Minibinder design against a Colwellia sp. alpha/beta hydrolase

Target sequence: MKTEYDFVDIHLITHSMGGLMSRSFLMKHQQDQAKFYVSLYMTINSPLYGMASARLGVESSPIVIASWLDLATDSDYIRRVHRWHMPDETAYHLVFSYLPGEEGDGVVPMNSQLSLSLQDEATKTYGFEAQHAQILKQEEFVQRFHKILAEHYEKLGLNKAD

Starting binder: MRRRRYRLLNGEEIDVDEVIIGDPVDVPPPSSFDELHENQVIVDGEEGFPDFDAFADELYDRVRRLVDAGRPPKVRFRRRR

Modelled complex:
């Protein structure tokens, strides 16, 4: 239903906290009449449900950075993110990772990376055995990342234009 | 024409072979994400804990201005502190 005249297709690829920040981007876009749309959104090891450790930092520090408040599991920001729902026209690829014997990637707990409500919005969810930042260099992830993009472009009719 | 490169928000780049459909058959090891494509926005979220709404507003305004000016929305966004 969205007009395609002069519209730019944007692919929003995010890692870690960038995934949360980019949800605010998408919420703002939904309420605006910009000449672009977002066909692909990917979060990689993002603390989508927040982190309990952010609350501890707020309570232990004489100086509070506003983003520590936003990242807390019980924050108004995290609640807002979970109340908002992504439009169906955006393909959402949710990537998470974990380490052997741990319930997270060494930085972000798995249950934050895999918020149940956001998992339901995802077109597909992908799990890898990797550390928080090392997933980006992992051969298995890179191969999957390429496949995700190729399939997305084929769905849009763009893979022959490469 | 089948290779794509992507730049991660942490500054690392990887190269990815195109996989049209099905299982990968011959994918080289990652070396880097390449530059942003004209329509890719990569968000750097590894540093600090920004005010998320403020960062989102800055990112959105930058992308909106590029699009409105008819320029590619190639953006690597990172908090300055």
């Amino acid at each position: 239903m969205k007009t395609e005249y002069d519209f730019v297709d944007i692919h929003l690829i995010t890692h870690s906290m960038g995934g949360l920040m980019s949800r605010s981007f998408l919420m703002k876009h939904q309420q605006d009449q910009a000449k672009f749309y977002v066909s692909l959104y990917m979060t990689i090891n993002s603390p989508l449900y927040g982190m309990a450790s952010a609350r501890l930092g707020v309570e232990s520090s004489p100086i509070v950075i506003a983003s520590w408040l936003d990242l807390a599991t019980d924050s108004d920001y995290i609640r807002r993110v979970h109340r908002w729902h992504m439009p169906d026209e955006t393909a959402y690829h949710l990537v998470f990772s974990y380490l052997p014997g741990e319930e997270g990637d060494g930085v972000v707990p798995m249950n934050s990376q895999l918020s149940l409500s956001l998992q339901d919005e995802a077109t597909k969810t992908y799990g890898f055995e990797a550390q928080h930042a090392q997933i980006l260099k992992q051969e298995e992830f890179v191969q999957r990342f390429h496949k995700i993009l190729a399939e997305h472009y084929e769905k849009l009719g763009l893979n022959k234009a490469d | 024409m089948r290779r794509r490169r992507y730049r991660l928000l942490n500054g690392e780049e990887i190269d990815v072979d195109e996989v049209i459909i099905g299982d990968p058959v011959d994918v080289p090891p990652p070396s880097s994400f390449d530059e942003l494509h004209e329509n890719q926005v990569i968000v750097d979220g590894e540093e600090g804990f920004p005010d998320f709404d403020a960062f989102a507003d800055e990112l959105y305004d930058r992308v909106r201005r590029l699009v409105d000016a008819g320029r590619p929305p190639k953006v690597r966004f990172r908090r300055r502190r």

All structures and binding outcomes here are predictions from modelled target–binder complexes, not measurements.

Round 1. Mutating Tyr6 to Arg in the binder's first strand was predicted to leave binding about the same. Neither side chain held a steady contact with the target. The pose shifted, with binder Pro30 reaching target His146 and binder Val27 leaving target Gln143. The starting design remained the baseline.

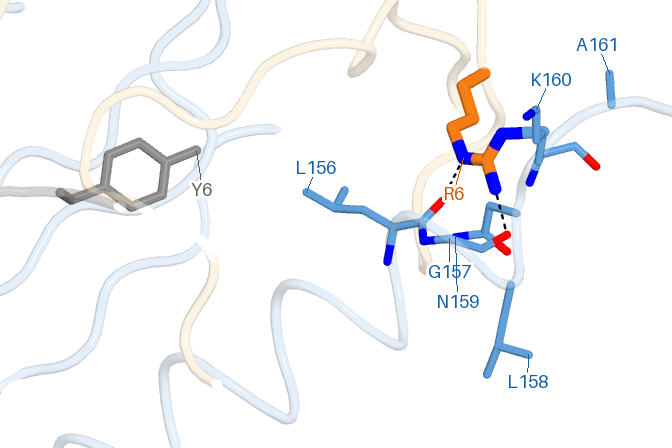
Tyr6 to Arg near target Leu156 to Ala161, with the old binder overlaid on the new pose, the old side chain gray, the new one orange and target residues blue. Each close-up shows one of several predicted models, with close polar atoms joined by dashes; the discussion ignores those that don't recur across predictions.

Round 2. Phe52 to Leu, in the binder's helix, was predicted to strengthen binding and became the baseline. Phenylalanine had lain against target Met17, Leu20, Ser67, Asp70, Leu71 and Tyr77, whereas leucine touched only Asp70 and Tyr77. The smaller side chain may have let the helix settle better: in the shifted pose, binder Ala56 met target Met21 and binder Asp61 formed a salt bridge with target Lys28.

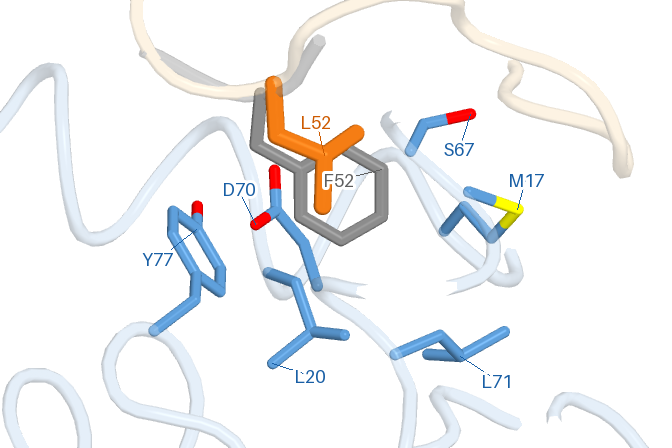
Phe52 to Leu among target Met17, Leu20, Ser67, Asp70, Leu71 and Tyr77.

Round 3. Predicted binding was weaker with Tyr6 to Met and Arg64 to Gln together, and the pair was dropped. The complex could not be modelled reliably. In the baseline, binder Tyr6 had no stable contact, while Arg64 in the helix paired with target Asp32 and rested on Ala34. Losing that charge pair is a plausible cause, though it was not tested alone.

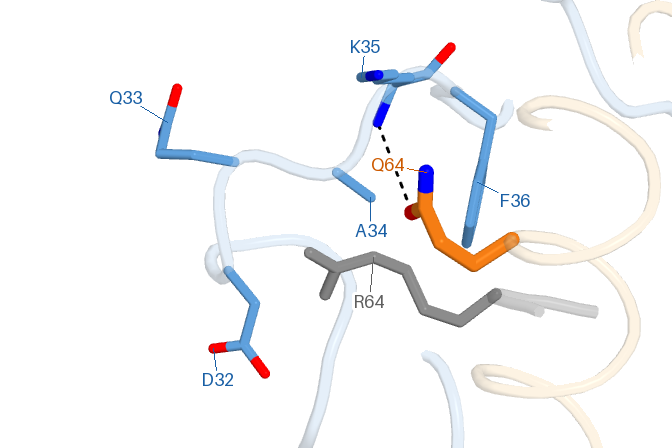
Arg64 to Gln beside target Asp32, Ala34, Lys35 and Phe36.

Round 4. Pro50 to Asp, in the loop before the binder's helix, was a predicted gain and was carried forward. Proline had made a backbone hydrogen bond with target Ser67, while aspartate only grazed target Ala66. Binder Leu52 took over from Phe55 against target Met21, and binder Asp44 lost its hydrogen bond to target His15. These contacts offered no clear explanation, although removing proline may have freed the loop.

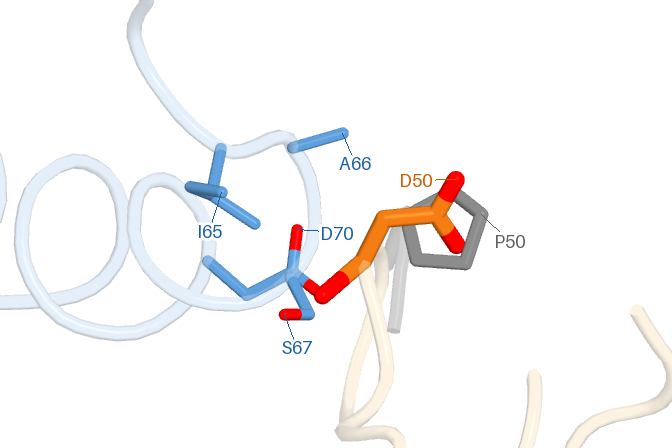
Pro50 to Asp near target Ile65, Ala66, Ser67 and Asp70.

Round 5. The calculation disfavored Asp17 to Tyr in a binder loop, so the baseline stood. Aspartate had rested against target Lys124 and hydrogen-bonded to the backbone of Thr125, which tyrosine merely brushed. Binder Val16 also left target Thr125, and binder Val25 left target Gln143. The bulky ring probably disturbed the loop's fit.

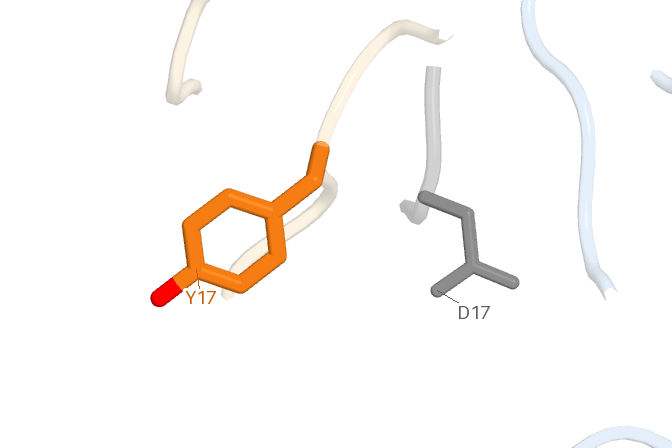
Asp17 to Tyr, with the old binder overlaid on the new pose and no target residue near enough to draw.

Round 6. Met1 to Gln, Ile20 to Val and Ala56 to Lys were together predicted to weaken binding greatly and were discarded. No dependable pose emerged. Binder Met1 had touched target Lys124, and binder Ile20 had lain on target Phe128 and Arg144 with a backbone bond to Gly127. Ala56 in the binder's helix had faced target Met21 and Ser24, where a long, charged lysine might fit poorly, but no single mutation could be blamed.

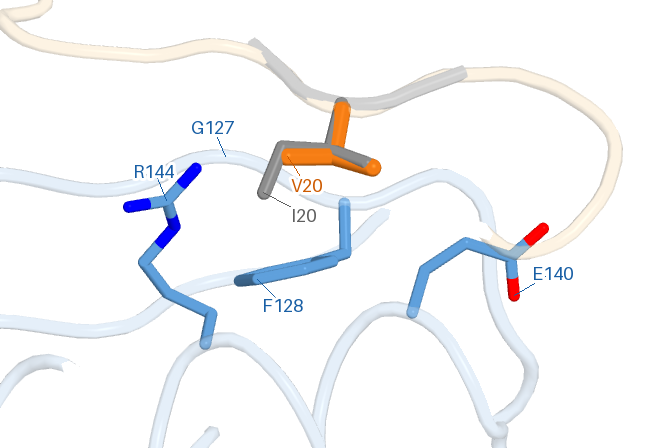
Ile20 to Val beside target Gly127, Phe128, Glu140 and Arg144.

Round 7. Combining Pro30 to Gln, Phe49 to Leu and Arg64 to Gln gave a large predicted loss, and none was kept. Binder loop position 30 let go of target Val142 and His146. Loop position 49 gave up hydrophobic packing on target Met17 and Met21, leaving a backbone hydrogen bond to Ser67. In the binder's helix, the salt bridges from Arg64 to target Asp32 and from Asp57 to target Lys28 both disappeared. Any of these changes could have contributed.

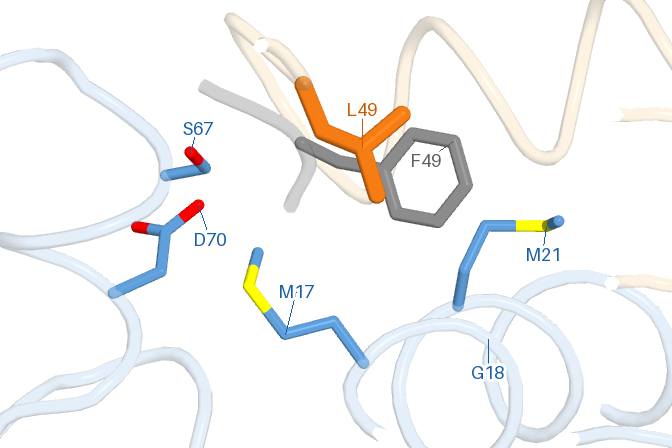
Phe49 to Leu near target Met17, Gly18, Met21, Ser67 and Asp70.

Round 8. Tyr60 to Asn, in the binder's helix, was predicted to be very harmful and was rejected. Tyrosine had nestled among target Phe25, Lys28, His29, Asp32 and Phe36 and hydrogen-bonded to Asp32. With asparagine, the binder could not be placed with confidence. A short amide presumably could not replace a ring that both covered hydrophobic surface and reached a polar partner.

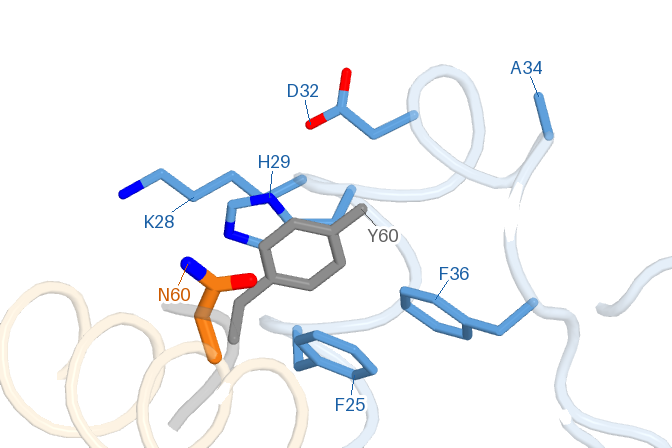
Tyr60 to Asn among target Phe25, Lys28, His29, Asp32 and Phe36.

Round 9. Glu13 to Leu, Val16 to Glu and Val43 to Ile were jointly favored by the calculation and formed the new baseline. Binder position 13 stayed at the fringe near target Leu116, and position 16 lost its packing on target Phe96 and Thr125. In the binder's third strand, Ile43 kept valine's backbone bonds to target Ile13 and His15 and its packing on Thr14, Gly18 and Met21, and added Leu12 and Ser22. Binder Ile20 and Gly22 also gained backbone bonds to target Thr125 and Gly127, respectively. Fuller packing by isoleucine may have helped, but its effect was not isolated.

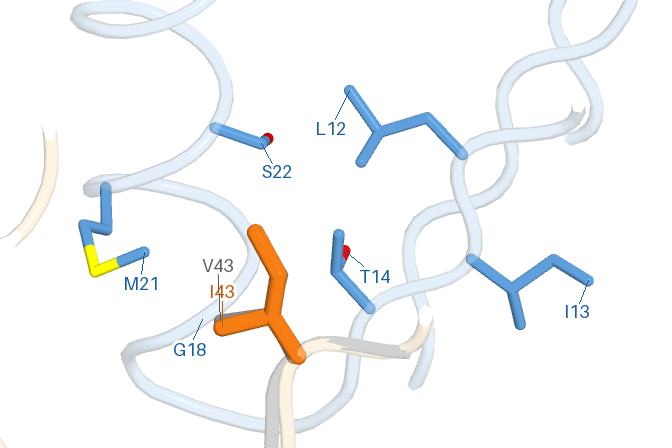
Val43 to Ile against target Leu12, Ile13, Thr14, Gly18, Met21 and Ser22.

Round 10. Predicted binding was far weaker after the binder loop mutations Gly45 to Asp, Gly48 to Ser and Arg79 to Leu, which were dropped. The model gave no trustworthy pose. Binder Gly45 had made a backbone bond with target His15, while Gly48 and Arg79 had only skimmed the region around target Ser67. The loop may have needed its glycines for room or flexibility, though the combination left this open.

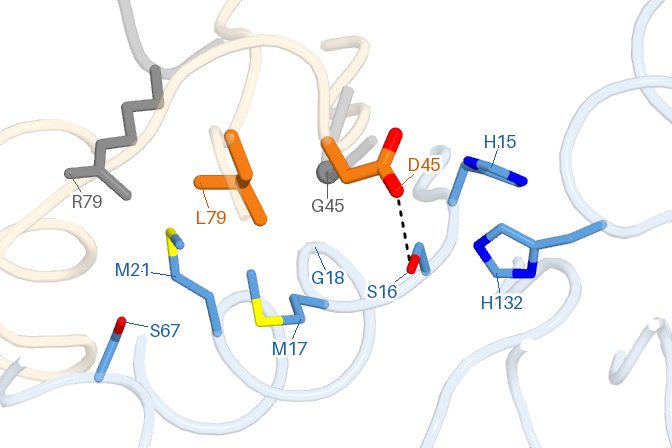
Gly45 to Asp and Arg79 to Leu near target His15, Ser16, Met17, Met21 and Ser67.

Round 11. Glu18 to Tyr with Val27 to Trp, both in binder loops, was strongly disfavored by the calculation and was not kept. Tryptophan reached target Ile13, Ile44 and Leu136, where valine had touched Lys147. The pose moved, and binder positions 18 and 20 lost their backbone bonds to target Thr125. The new hydrophobic contacts may have come at the cost of displacing the loop.

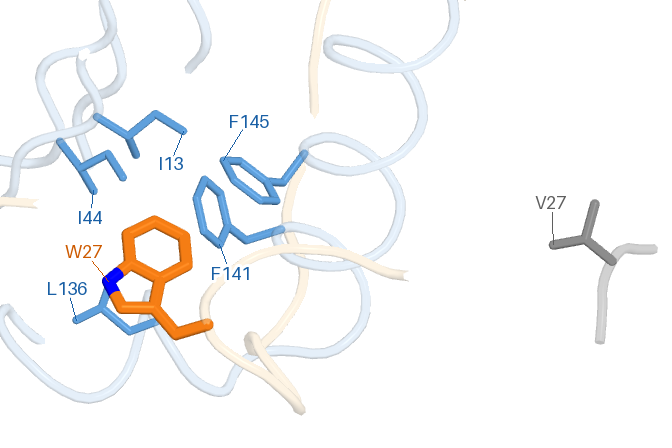
Val27 to Trp near target Ile13, Ile44, Leu136, Phe141 and Phe145, with the old binder overlaid on the new pose.

Round 12. Arg3 to Met, Glu46 to Asn and Asp53 to Glu were together predicted to be harmless but no better, leaving the baseline unchanged. Binder position 3 traded a salt bridge with target Asp120 for packing on Leu116, and binder Asn46 sat more firmly on target His15. In the binder's helix, Glu53 lost aspartate's hydrogen bond to target Ser24 but preserved the Tyr77 contact and the Arg80 salt bridge, suggesting that either acid could supply the charge.

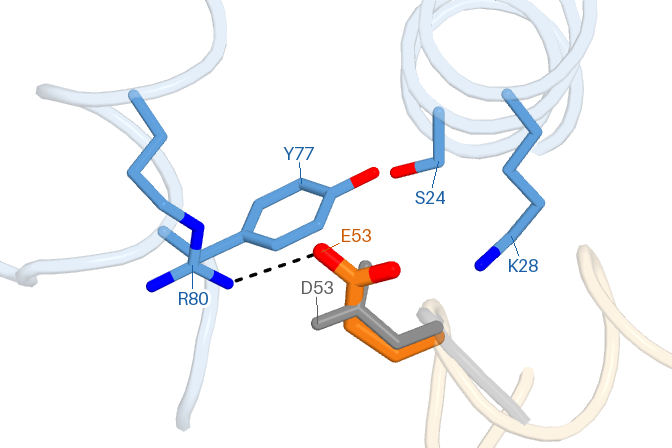
Asp53 to Glu beside target Ser24, Lys28, Tyr77 and Arg80.

Round 13. Phe55 to Glu, in the binder's helix, was predicted to be helpful and entered the baseline. The ring had packed against target Met21, which glutamate hardly reached, and binder Phe49 gained a backbone hydrogen bond to target Ser67. The contacts did not fully explain the result. Other binder residues already covered Met21, so the ring may have been dispensable.

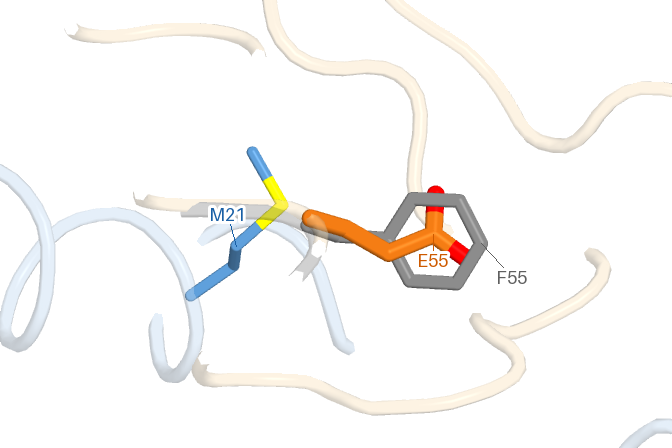
Phe55 to Glu next to target Met21.

Round 14. Glu18 to Tyr, Ser31 to Thr and Gln40 to Phe produced a predicted loss and were set aside. Binder position 18 again lost its backbone bond to target Thr125, and position 31 made no lasting contact before or after. In the binder's third strand, Phe40 extended glutamine's contact with target Ile13 to His11 and Leu149, but binder Phe33 left target Ile44 and Phe141. The two rings may have competed for space, although the mutations were not separated.

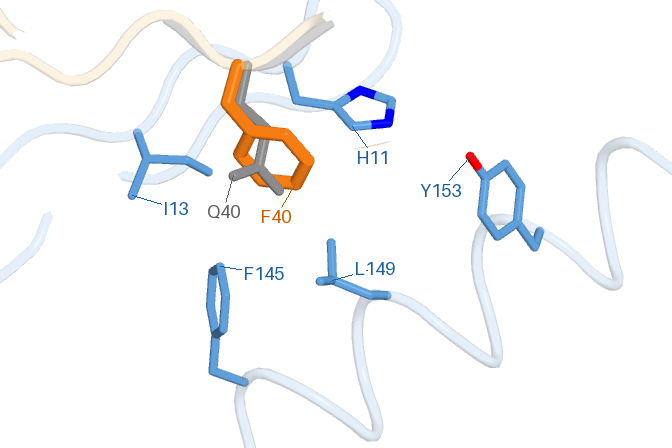
Gln40 to Phe near target His11, Ile13, Phe145, Leu149 and Tyr153.

Round 15. Gly45 to Val, just past the binder's third strand, was predicted to weaken binding and was rejected. Valine retained the backbone bonds to target His15 and Met17, added one to Ser16, and packed on Met17 and Gly18. However, binder Phe49 lost contact with target Met17. A side chain here probably crowded the loop, which would also fit round 10.

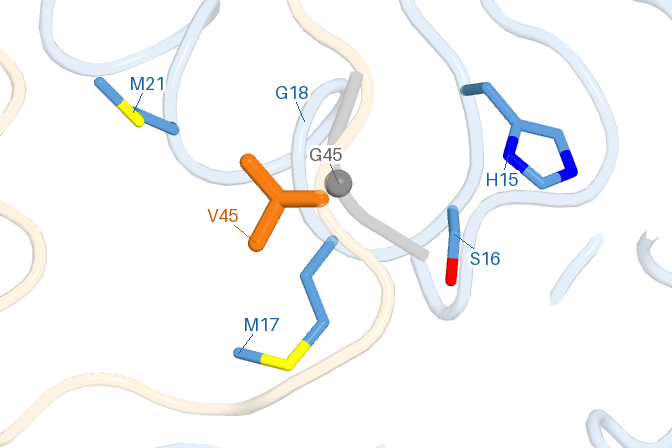
Gly45 to Val against target His15, Ser16, Met17, Gly18 and Met21.

Round 16. With Leu9 to Ile in a binder loop, predicted binding was weaker and the baseline stayed. The side chain moved from target Glu103 to Tyr98 and Met110. New contacts appeared nearby, including a salt bridge from binder Arg4 to target Asp120, so the contacts did not account for the loss.

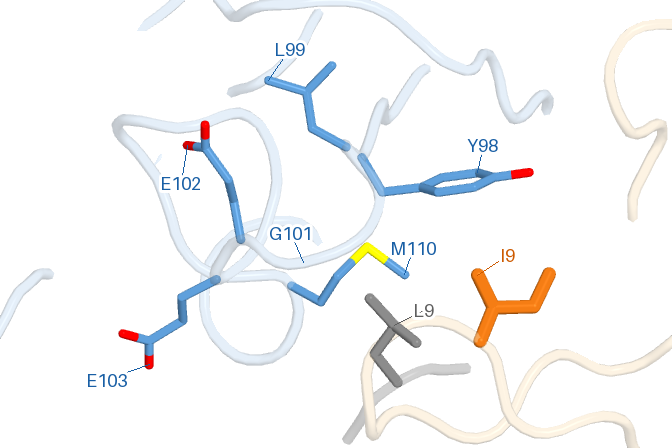
Leu9 to Ile near target Tyr98, Glu103 and Met110.

Round 17. Leu13 to Val and Val25 to Met were predicted to strengthen binding, and both joined the baseline. In the binder's second strand, position 13 lost its faint contact with target Leu116. Loop position 25 left target Gln143, Arg144 and Lys147 and just brushed Leu158 and Asn159. The pose rearranged: binder Glu18 and Val19 left target Thr125, binder Ile14 and Glu18 met target Tyr5, and binder Pro29 met target His146. The benefit may have come from this repositioning, since neither new side chain made a firm contact.

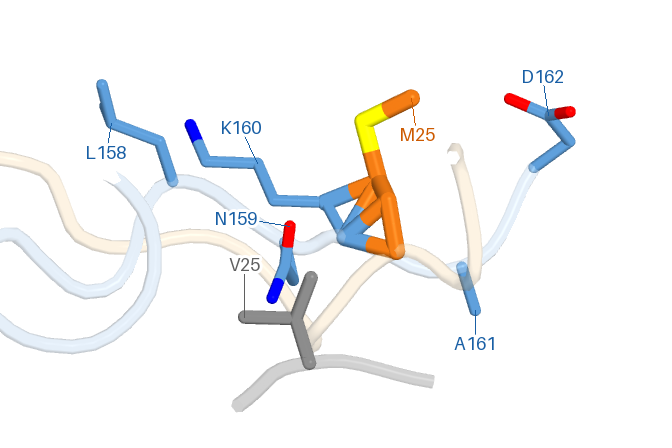
Val25 to Met near target Leu158 to Asp162, with the old binder overlaid on the new pose.

Round 18. The calculation disfavored Phe49 to Met, in the loop before the binder's helix, and it was not adopted. Methionine kept the packing on target Met17 and Met21 and the backbone bond to Ser67, and added Gly18. The pose shifted, however, and binder Ile14 and Glu18 lost target Tyr5. A rigid ring may have held this loop better than an aliphatic chain, consistent with leucine's lost packing in round 7.

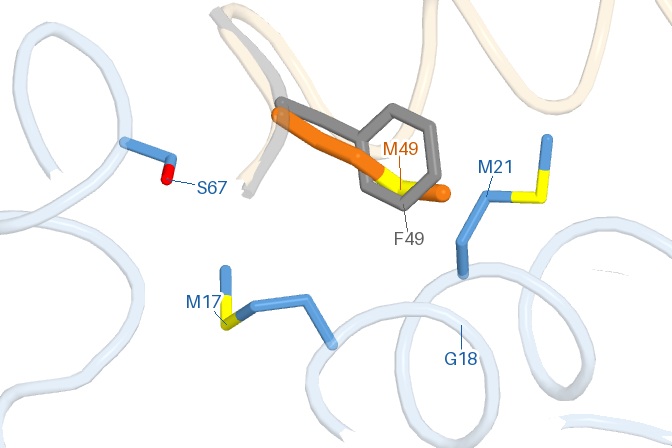
Phe49 to Met beside target Met17, Gly18, Met21 and Ser67.

The best design was the baseline from round 17. It differed from the start by Glu13 to Val, Val16 to Glu, Val25 to Met, Val43 to Ile, Pro50 to Asp, Phe52 to Leu and Phe55 to Glu. Its predicted binding was far stronger than the starting design's, and its interface was modelled with confidence.

Final binder: MRRRRYRLLNGEVIDEDEVIIGDPMDVPPPSSFDELHENQVIIDGEEGFDDLDAEADELYDRVRRLVDAGRPPKVRFRRRR

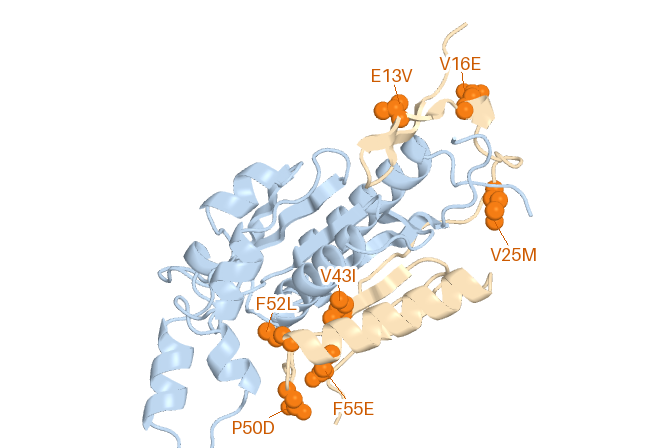
The whole final complex, with the target pale blue, the binder pale orange and side chains that differ from the start as orange spheres.

The predictions favored a binder that paired a strand with the target's strand and laid a helix along the target's helix. Binder Asn39, Val41, Ile43 and Gly45 made backbone bonds along target His11 to His15, with branched hydrophobic side chains at 41 and 43. Around target Met17 and Met21, the preferred binder residues were glycine at 45, an aromatic ring at 49 and leucine rather than phenylalanine at 52. Aspartate at 50 and glutamate at 55 were favored despite little side-chain contact.

In the binder's helix, Tyr60 had the clearest support as an anchor, covering target Phe25 and Phe36 alongside hydrophobic Leu59, Val63 and Val67. Complementary charges bordered this patch: binder acids at 53 for target Arg80 and at 57 and 61 for target Lys28, and binder Arg64 for target Asp32. Binder Phe33 and the prolines at 29 and 30 covered further target surface around Ile13, Leu136 and Leu149, while the contacts of the binder's N-terminal region varied with the pose.

The predictions argued against a small polar residue at binder position 60, a side chain at 45, methionine at 49, isoleucine at 9 and tyrosine at 17. Removing the charge at 64, placing lysine at 56 and adding rings at 18, 27 or 40 were disfavored only in combinations, so they remained less certain. Added contacts alone were a poor guide, especially when they displaced a neighboring residue.